# Interface edits in a minibinder against Nec2

The target is the ferritin-like catalase Nec2 from *Nesocodon mauritianus*, and the sequence used may cover only one domain. The site comprises a helix bearing charged side chains and small alanines, together with neighbouring loops and a short helical turn that expose several nonpolar residues.

Target sequence: QPSCAPMDTMDTNGVDEADIDMMQFPINLEFLEAEFFLWGALGHGLDVVAPQLAMGGPPPYGAQKANLDPLTQNIITEFAYQEVGHLRALERTVGGFPRPLLNLSASNFANLIEAAFGYHLVPPFNPYRDGLSYMLASYAVPYMGLVGYVGTNPNLKGHQTKRLLAGLLGVESGQDAVIRMYLYERQGHVVAPYRHTVAEFTARISELRNRLAMCGVKDEGVIVPRQLGAENQTMSNVLSANYDSISYRRTPGEILRVVYSTGNESVPGGFYPNGGNGRIARRFLV

The binder is a three-helix protein of 64 residues.

Starting design: MLSLEELREMYRRKLEEERRKYGEEGAKEIKDSVEFFRKLFHKRLGEDNDDEEALEEYVRIILL

Computed backbone of the complex, before any changes:
Amino acid sequence: QPSCAPMDTMDTNGVDEADIDMMQFPINLEFLEAEFFLWGALGHGLDVVAPQLAMGGPPPYGAQKANLDPLTQNIITEFAYQEVGHLRALERTVGGFPRPLLNLSASNFANLIEAAFGYHLVPPFNPYRDGLSYMLASYAVPYMGLVGYVGTNPNLKGHQTKRLLAGLLGVESGQDAVIRMYLYERQGHVVAPYRHTVAEFTARISELRNRLAMCGVKDEGVIVPRQLGAENQTMSNVLSANYDSISYRRTPGEILRVVYSTGNESVPGGFYPNGGNGRIARRFLV
Amino acid sequence: MLSLEELREMYRRKLEEERRKYGEEGAKEIKDSVEFFRKLFHKRLGEDNDDEEALEEYVRIILL
């Protein structure tokens, strides 16, 4: 008989209690990703496609259908349903919590971009305007989930949660790579109606995230000086990684400082006006 | 591959073009973009790195 990986099954005996809080924390980011991708691609979110997964939490504020070309819409639709699957798997395995209030308004994204540039853009940035704008906003979204999974992995104790996290990380890294490749091949394009290139937008967004997290450099745009590239040989930076070409990692505190846009894991804002849910996120708010 | 002198000339010409089209504010935005990348990459490459090499990479990212 050929040897095969065991079939993945629900295992009521497999989840170590020490892992529950750590596996629940990223549910906050999966909600953000699910709602952003569902709304952008389809013009509706979890309350239409899988209302039970929201567990009675409030609908996202300001989310809109984006004006996407067919290719981009197909890609984002796929990612959207993948995030629904991630929510199902996490909630089934470690339990869930109500969807936090999410601010997906164009003005919230505009504020993030202006913070990245250090001045007002005219007109304000609108992620829903077209495919390129939406993919630049998407650059800001799943990366935080993937580096959070990398940061969580060494702290897990149980086999089932390690397997789940590795699978989630694998898909999230792939989603990020697609987004970054899309942006990399357009790196020199000017982002209408502005006079800045795609490469500059990515570099400024990444540097903002480094500044907010206050833990050094763990985020870089789609192009870098050769000295910072793989083996000091490449300027392309399609896959964000450290000097050994290994993914960066972030803790829950680092993630919250970024996604709250306040630089303070105890001061909600940005994507989470009232903060995230789950024991780890709520503990910072006391 | 363009030399540093060629990249500097491209930068000067871009500044002139932006100033002509958008006034001093247009030129200022280009200067801000170049200075952002200079500071970012200089800090990451260390204070001993040659500013000339850093300028090449910054101009390349912004202008090419």

All structures and binding effects described here are inferred by computation, not measured. Each variant makes its edits in the binder, beginning from the running best, which is initially the starting design.

## 1. Glu57Ala

With Glu57Ala, the binder is predicted to perform like the running best. Glu57, in binder helix 3, rests against target Pro225 and Met235, whereas alanine only grazes Met235. Binder Ile61 gains a backbone hydrogen bond to target Thr197 and contact with Ala199, which may offset the loss. The edit is not kept.

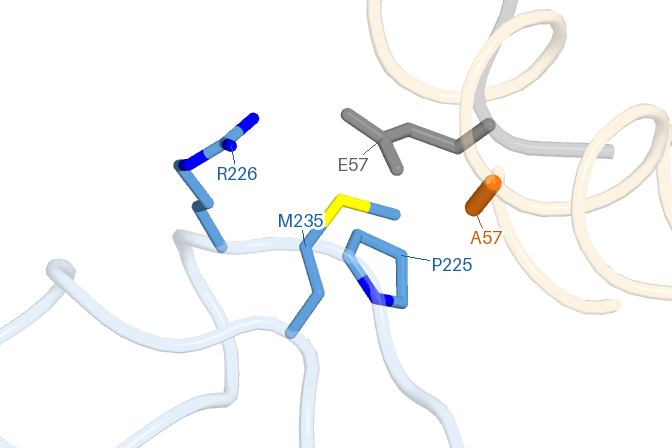
Glu57Ala, with the old side chain in gray, the new one in orange, and target Pro225, Arg226 and Met235 in blue. Dashes in these pictures mark polar contacts in a single prediction; the discussion ignores those that don't recur across predictions.

## 2. Phe41Trp

Variant Phe41Trp is computed to be affinity-enhancing. Both rings, projecting from binder helix 2, lie against target Pro225, and the larger indole plausibly covers the proline more fully. The gain comes even though binder Arg60 leaves target Met235 and binder Asp32 approaches the like-charged target Glu200. This variant becomes the running best.

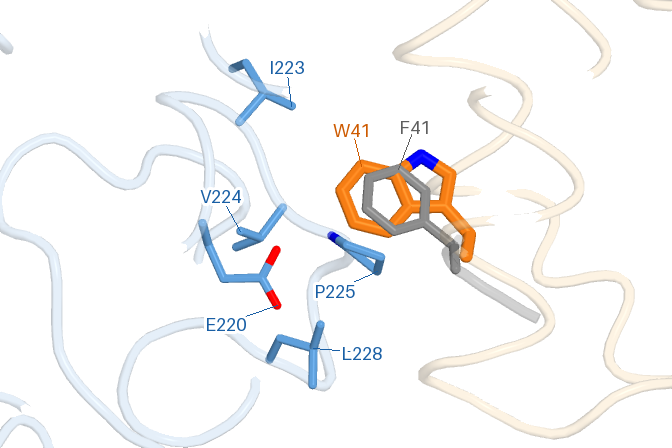
Phe41Trp beside target Ile223, Val224, Pro225 and Leu228.

## 3. Tyr22Asn, Glu29Lys and Phe36Ser

Swapping in Tyr22Asn, Glu29Lys and Phe36Ser is expected to leave a far weaker binder. In the running best, Tyr22 lies against target Arg195, Glu29 forms a salt bridge with it, and Phe36 covers target Ala203, Arg204 and Glu207. The variant cannot be placed reliably, so its contacts are unknown. Charge repulsion and lost aromatic packing are both plausible causes. The edits are discarded.

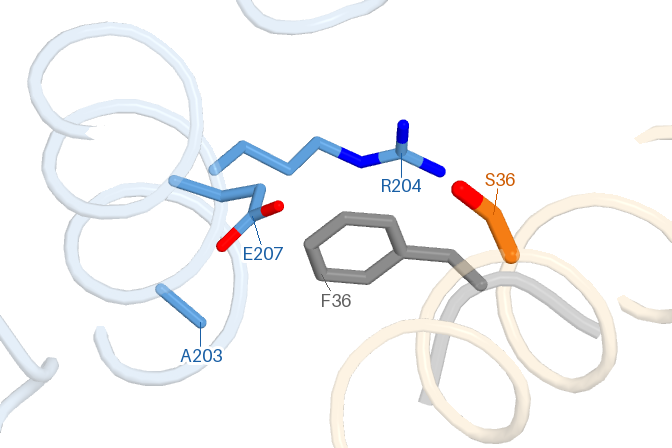
Phe36Ser near target Ala203, Arg204 and Glu207, with the variant laid onto the earlier pose.

## 4. Leu45Ile

With Leu45Ile, the modelled binder performs about as well as the running best. Leucine, in helix 2, meets target Pro225, Gln227 and Leu228, while isoleucine keeps only Gln227. The position appears to tolerate this change in branching, but the running best is unchanged.

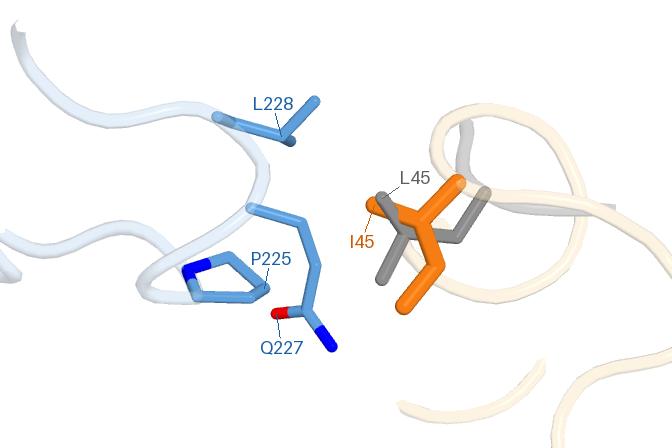
Leu45Ile beside target Pro225, Gln227 and Leu228.

## 5. Glu18Arg and Phe36Val

The variant combining Glu18Arg and Phe36Val is predicted to lower affinity sharply. Glu18, in binder helix 1, pairs with target Arg195, which arginine could repel. Valine has much less reach than the ring that spans target Ala203, Arg204 and Glu207. No dependable binding arrangement emerges, the two effects cannot be separated, and neither edit is kept.

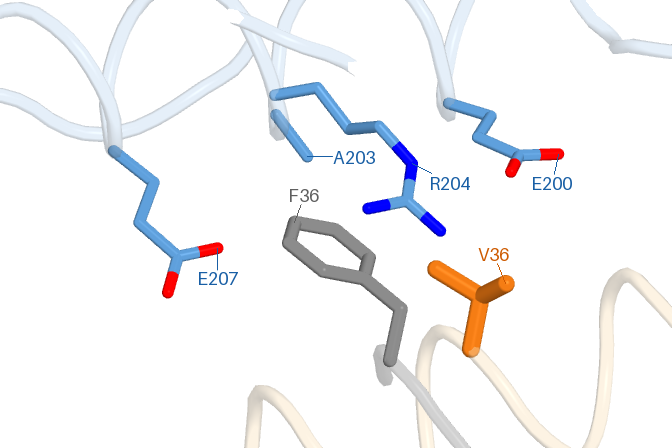
Phe36Val with target Glu200, Ala203, Arg204 and Glu207.

## 6. Glu18Lys, Arg44Tyr and Ile62Val

Introducing Glu18Lys, Arg44Tyr and Ile62Val is expected to give a stronger binder. Tyr44 gives up arginine's salt bridges to target Glu207 and Glu220 but retains Val217 and Leu228 and lies against Glu220 and Pro225, a largely nonpolar patch that may suit a ring. Binder Lys43 settles against target Glu207 and Val217.

Position 18 loses its salt bridge and only brushes target Arg195, so that pairing appears dispensable. Val62, like the isoleucine before it, makes only light contact around target Thr197. No single edit can be credited, and all three carry forward.

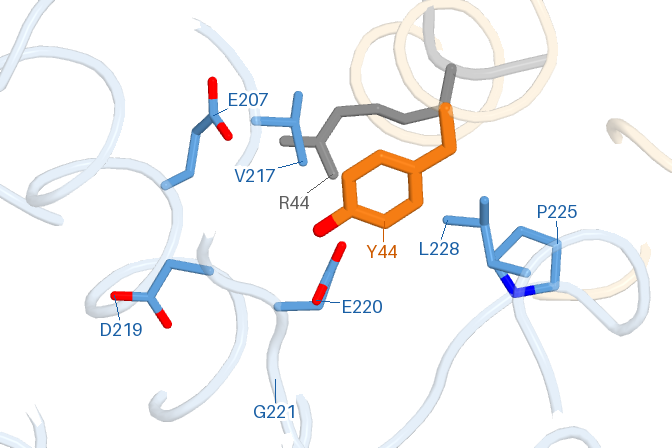
Arg44Tyr among target Glu207, Val217, Glu220, Pro225 and Leu228.

## 7. Gly26Ile and Phe36Ala

With Gly26Ile and Phe36Ala, the binder is predicted to fall far below the running best. Ile26 meets target Arg195 more fully than glycine does, but Ala36 loses the ring's hold on target Ala203, Arg204 and Glu207. The binder shifts: its Asp32 loses a salt bridge to target Arg204, and its Ser33 and Phe37 move from target Glu200 to Arg204. Added bulk, the missing ring or both could drive this movement. The edits are dropped.

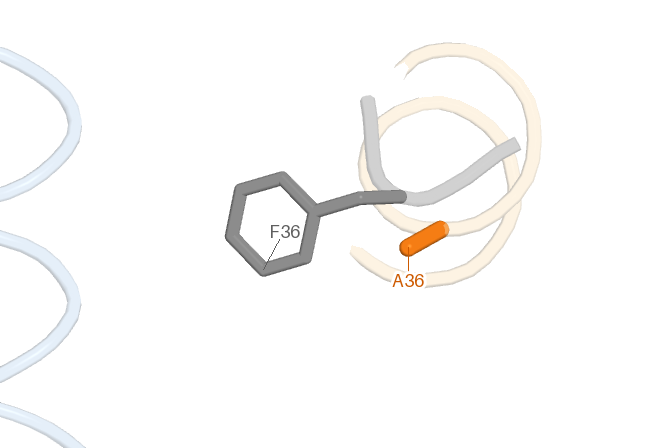
Phe36Ala, with the old binder laid onto the new pose and no target residue close enough to draw.

## 8. Leu45Ile and Ile61Lys

The variant carrying Leu45Ile and Ile61Lys is computed to enhance affinity. Position 45 still contacts target Pro225 and Gln227, and position 61 still contacts target Ile223 and Met235, presumably through lysine's hydrocarbon stem. Elsewhere, binder Glu25 gains a salt bridge to target Arg195. The neutral result for Leu45Ile alone points tentatively to Lys61, although the surrounding sequence now differs. Both edits join the running best.

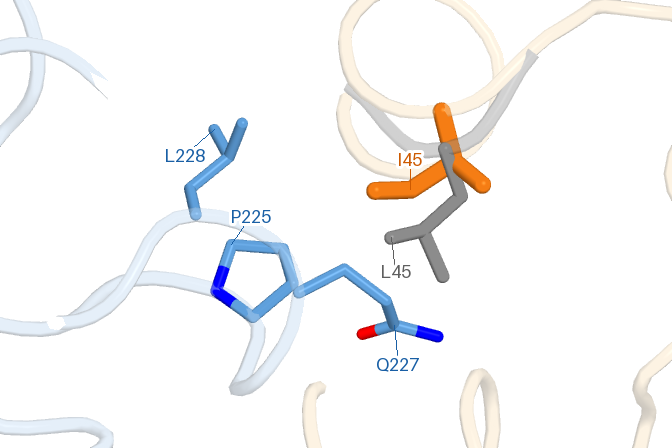
Leu45Ile next to target Pro225, Gln227 and Leu228.

## 9. Phe37Ile

Swapping in Phe37Ile is expected to strengthen binding. Phenylalanine, in helix 2, presses on target Glu200 and Ala203, whereas isoleucine scarcely reaches Ala203. Binder Val62 now rests on target Glu200 and binder Glu29 on target Arg195, while the binder loses its Glu25 salt bridge and its Lys61 contact with target Ile223. The smaller side chain may let neighbouring residues seat better. The edit is kept.

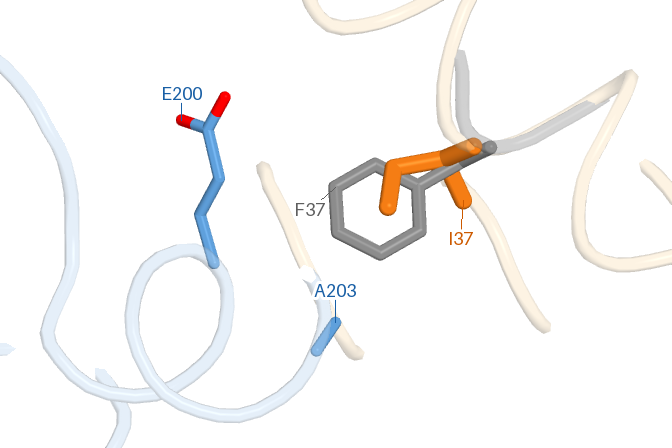
Phe37Ile beside target Glu200 and Ala203.

## 10. Glu29Tyr and Leu40His

With Glu29Tyr and Leu40His, the modelled binder greatly underperforms the running best. Glu29 lies against target Arg195 and His196 and forms a salt bridge with the arginine, while Leu40 leans on target Glu207. Tyrosine removes the charge and histidine introduces a polar ring, so either could be disruptive. The variant has no trustworthy placement and is set aside.

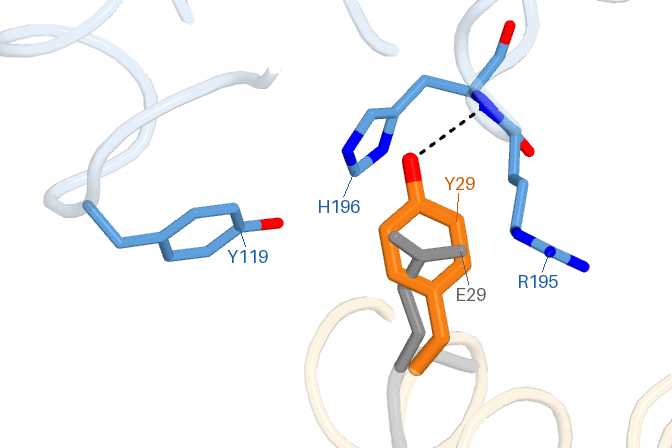
Glu29Tyr with target Tyr119, Arg195 and His196.

## 11. Glu29Asp, Ala54Val and Tyr58Leu

The variant with Glu29Asp, Ala54Val and Tyr58Leu is predicted to be strongly affinity-lowering. Aspartate keeps the charge but may be too short to reach target Arg195. In binder helix 3, Ala54 only skims target Gln227, whereas Tyr58 spans target Ile223, Val224, Pro225 and Met235, a surface leucine may cover poorly. The new contacts are too uncertain to distinguish these explanations, and no edit is retained.

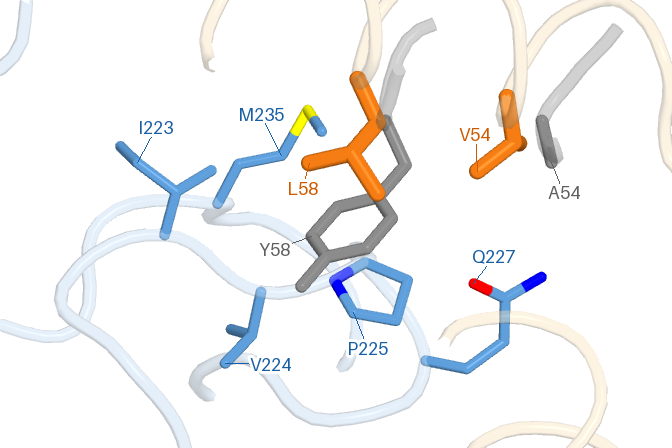
Tyr58Leu and Ala54Val near target Ile223, Val224, Pro225, Gln227 and Met235.

## 12. Tyr44Leu and Lys61Leu

Introducing Tyr44Leu and Lys61Leu is expected to leave a much weaker binder. Leu44 keeps tyrosine's target partners, Val217, Glu220, Pro225 and Leu228, and Leu61 touches target Ile223 as well as Met235. Binder Glu29 loses target His196, but the contacts do not explain so large a drop. The running best stands.

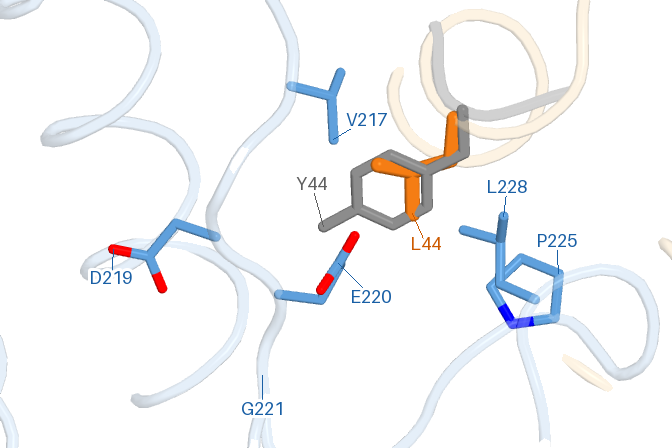
Tyr44Leu among target Val217, Glu220, Pro225 and Leu228.

## 13. Tyr44Gly

With Tyr44Gly, the binder is predicted to underperform the running best. Glycine retains only faint contact with target Val217 and Leu228, and binder Lys43 loses a salt bridge to target Glu207. New contacts from binder Phe36 to target Ala203 and binder Ile45 to target Leu228 apparently do not replace the ring, and glycine may also loosen the helix. Tyrosine stays.

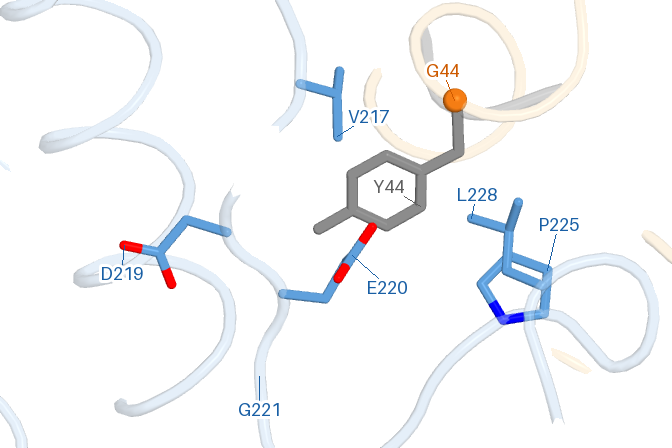
Tyr44Gly with target Val217, Glu220, Pro225 and Leu228.

## 14. Asp51Tyr

Variant Asp51Tyr is computed to lower affinity greatly. Asp51, in the loop before binder helix 3, only grazes target Gln227, and tyrosine makes no lasting contact. The interface offers no clear explanation, though aspartate may help shape the loop. The edit is rejected.

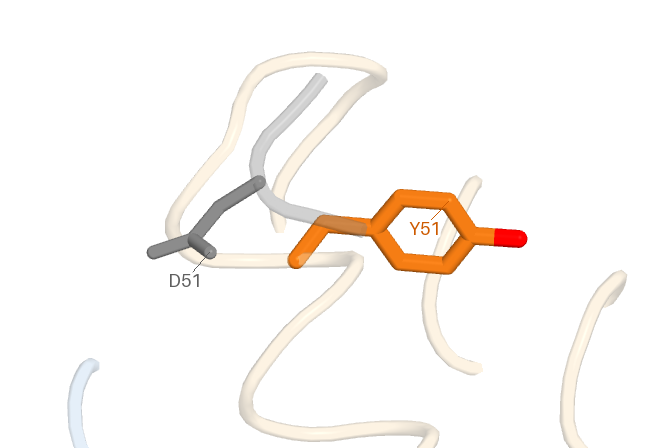
Asp51Tyr, with the old binder laid onto the new pose and no target residue near enough to show.

## 15. Ile30Phe and Leu64Phe

Swapping in Ile30Phe and Leu64Phe is expected to give a stronger binder. Neither position 30, in helix 2, nor position 64, at the binder's C-terminus, contacts the target consistently before or after. Contacts therefore do not account for the gain, which may be indirect. Both edits are kept.

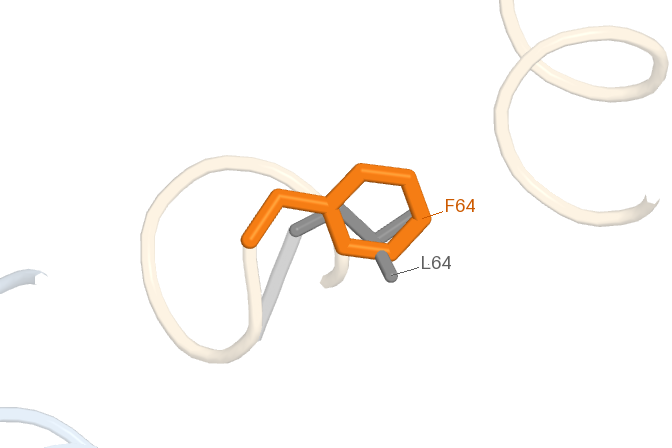
Leu64Phe, with no target residue close enough to draw.

## The final design and what Nec2 asks of a binder

Variant 15 is the overall best and is predicted to bind far better than the starting design, with a confidently modelled interface. It carries Glu18Lys, Ile30Phe, Phe37Ile, Phe41Trp, Arg44Tyr, Leu45Ile, Ile61Lys, Ile62Val and Leu64Phe.

Final design: MLSLEELREMYRRKLEEKRRKYGEEGAKEFKDSVEFIRKLWHKYIGEDNDDEEALEEYVRKVLF

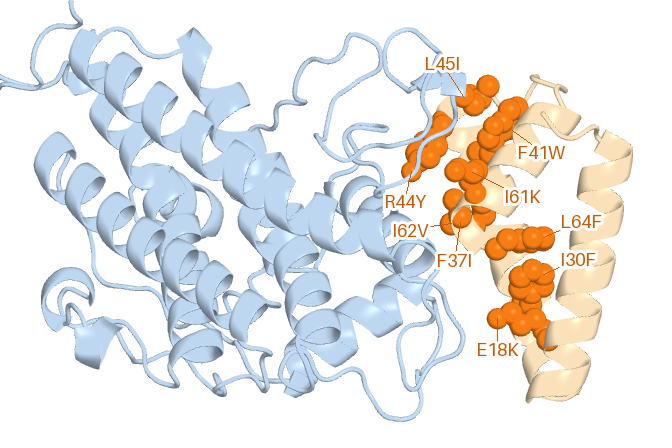
The final complex, with the target in pale blue, the binder in pale orange and side chains that differ from the start as orange spheres.

The predictions favor aromatic cover of the nonpolar patch around target Pro225, supplied by binder Trp41, Tyr44 and Tyr58 and flanked by Ile45 and Lys61. Against the target helix, they favor binder Phe36 and Leu40, with the smaller isoleucine at 37 and Val62 alongside.

Complementary polar groups surround this packing. Binder Glu29, Asp32, Lys43 and Glu57 pair with target Arg195, Arg204, Glu207 and Arg226, respectively, and binder Ser33 hydrogen-bonds to target Glu200.

The predictions disfavor removing the binder's Tyr44 side chain or replacing its Asp51 with tyrosine. They also argue against shrinking Phe36 or Tyr58 and against replacing Glu29, although that evidence comes only from combined edits.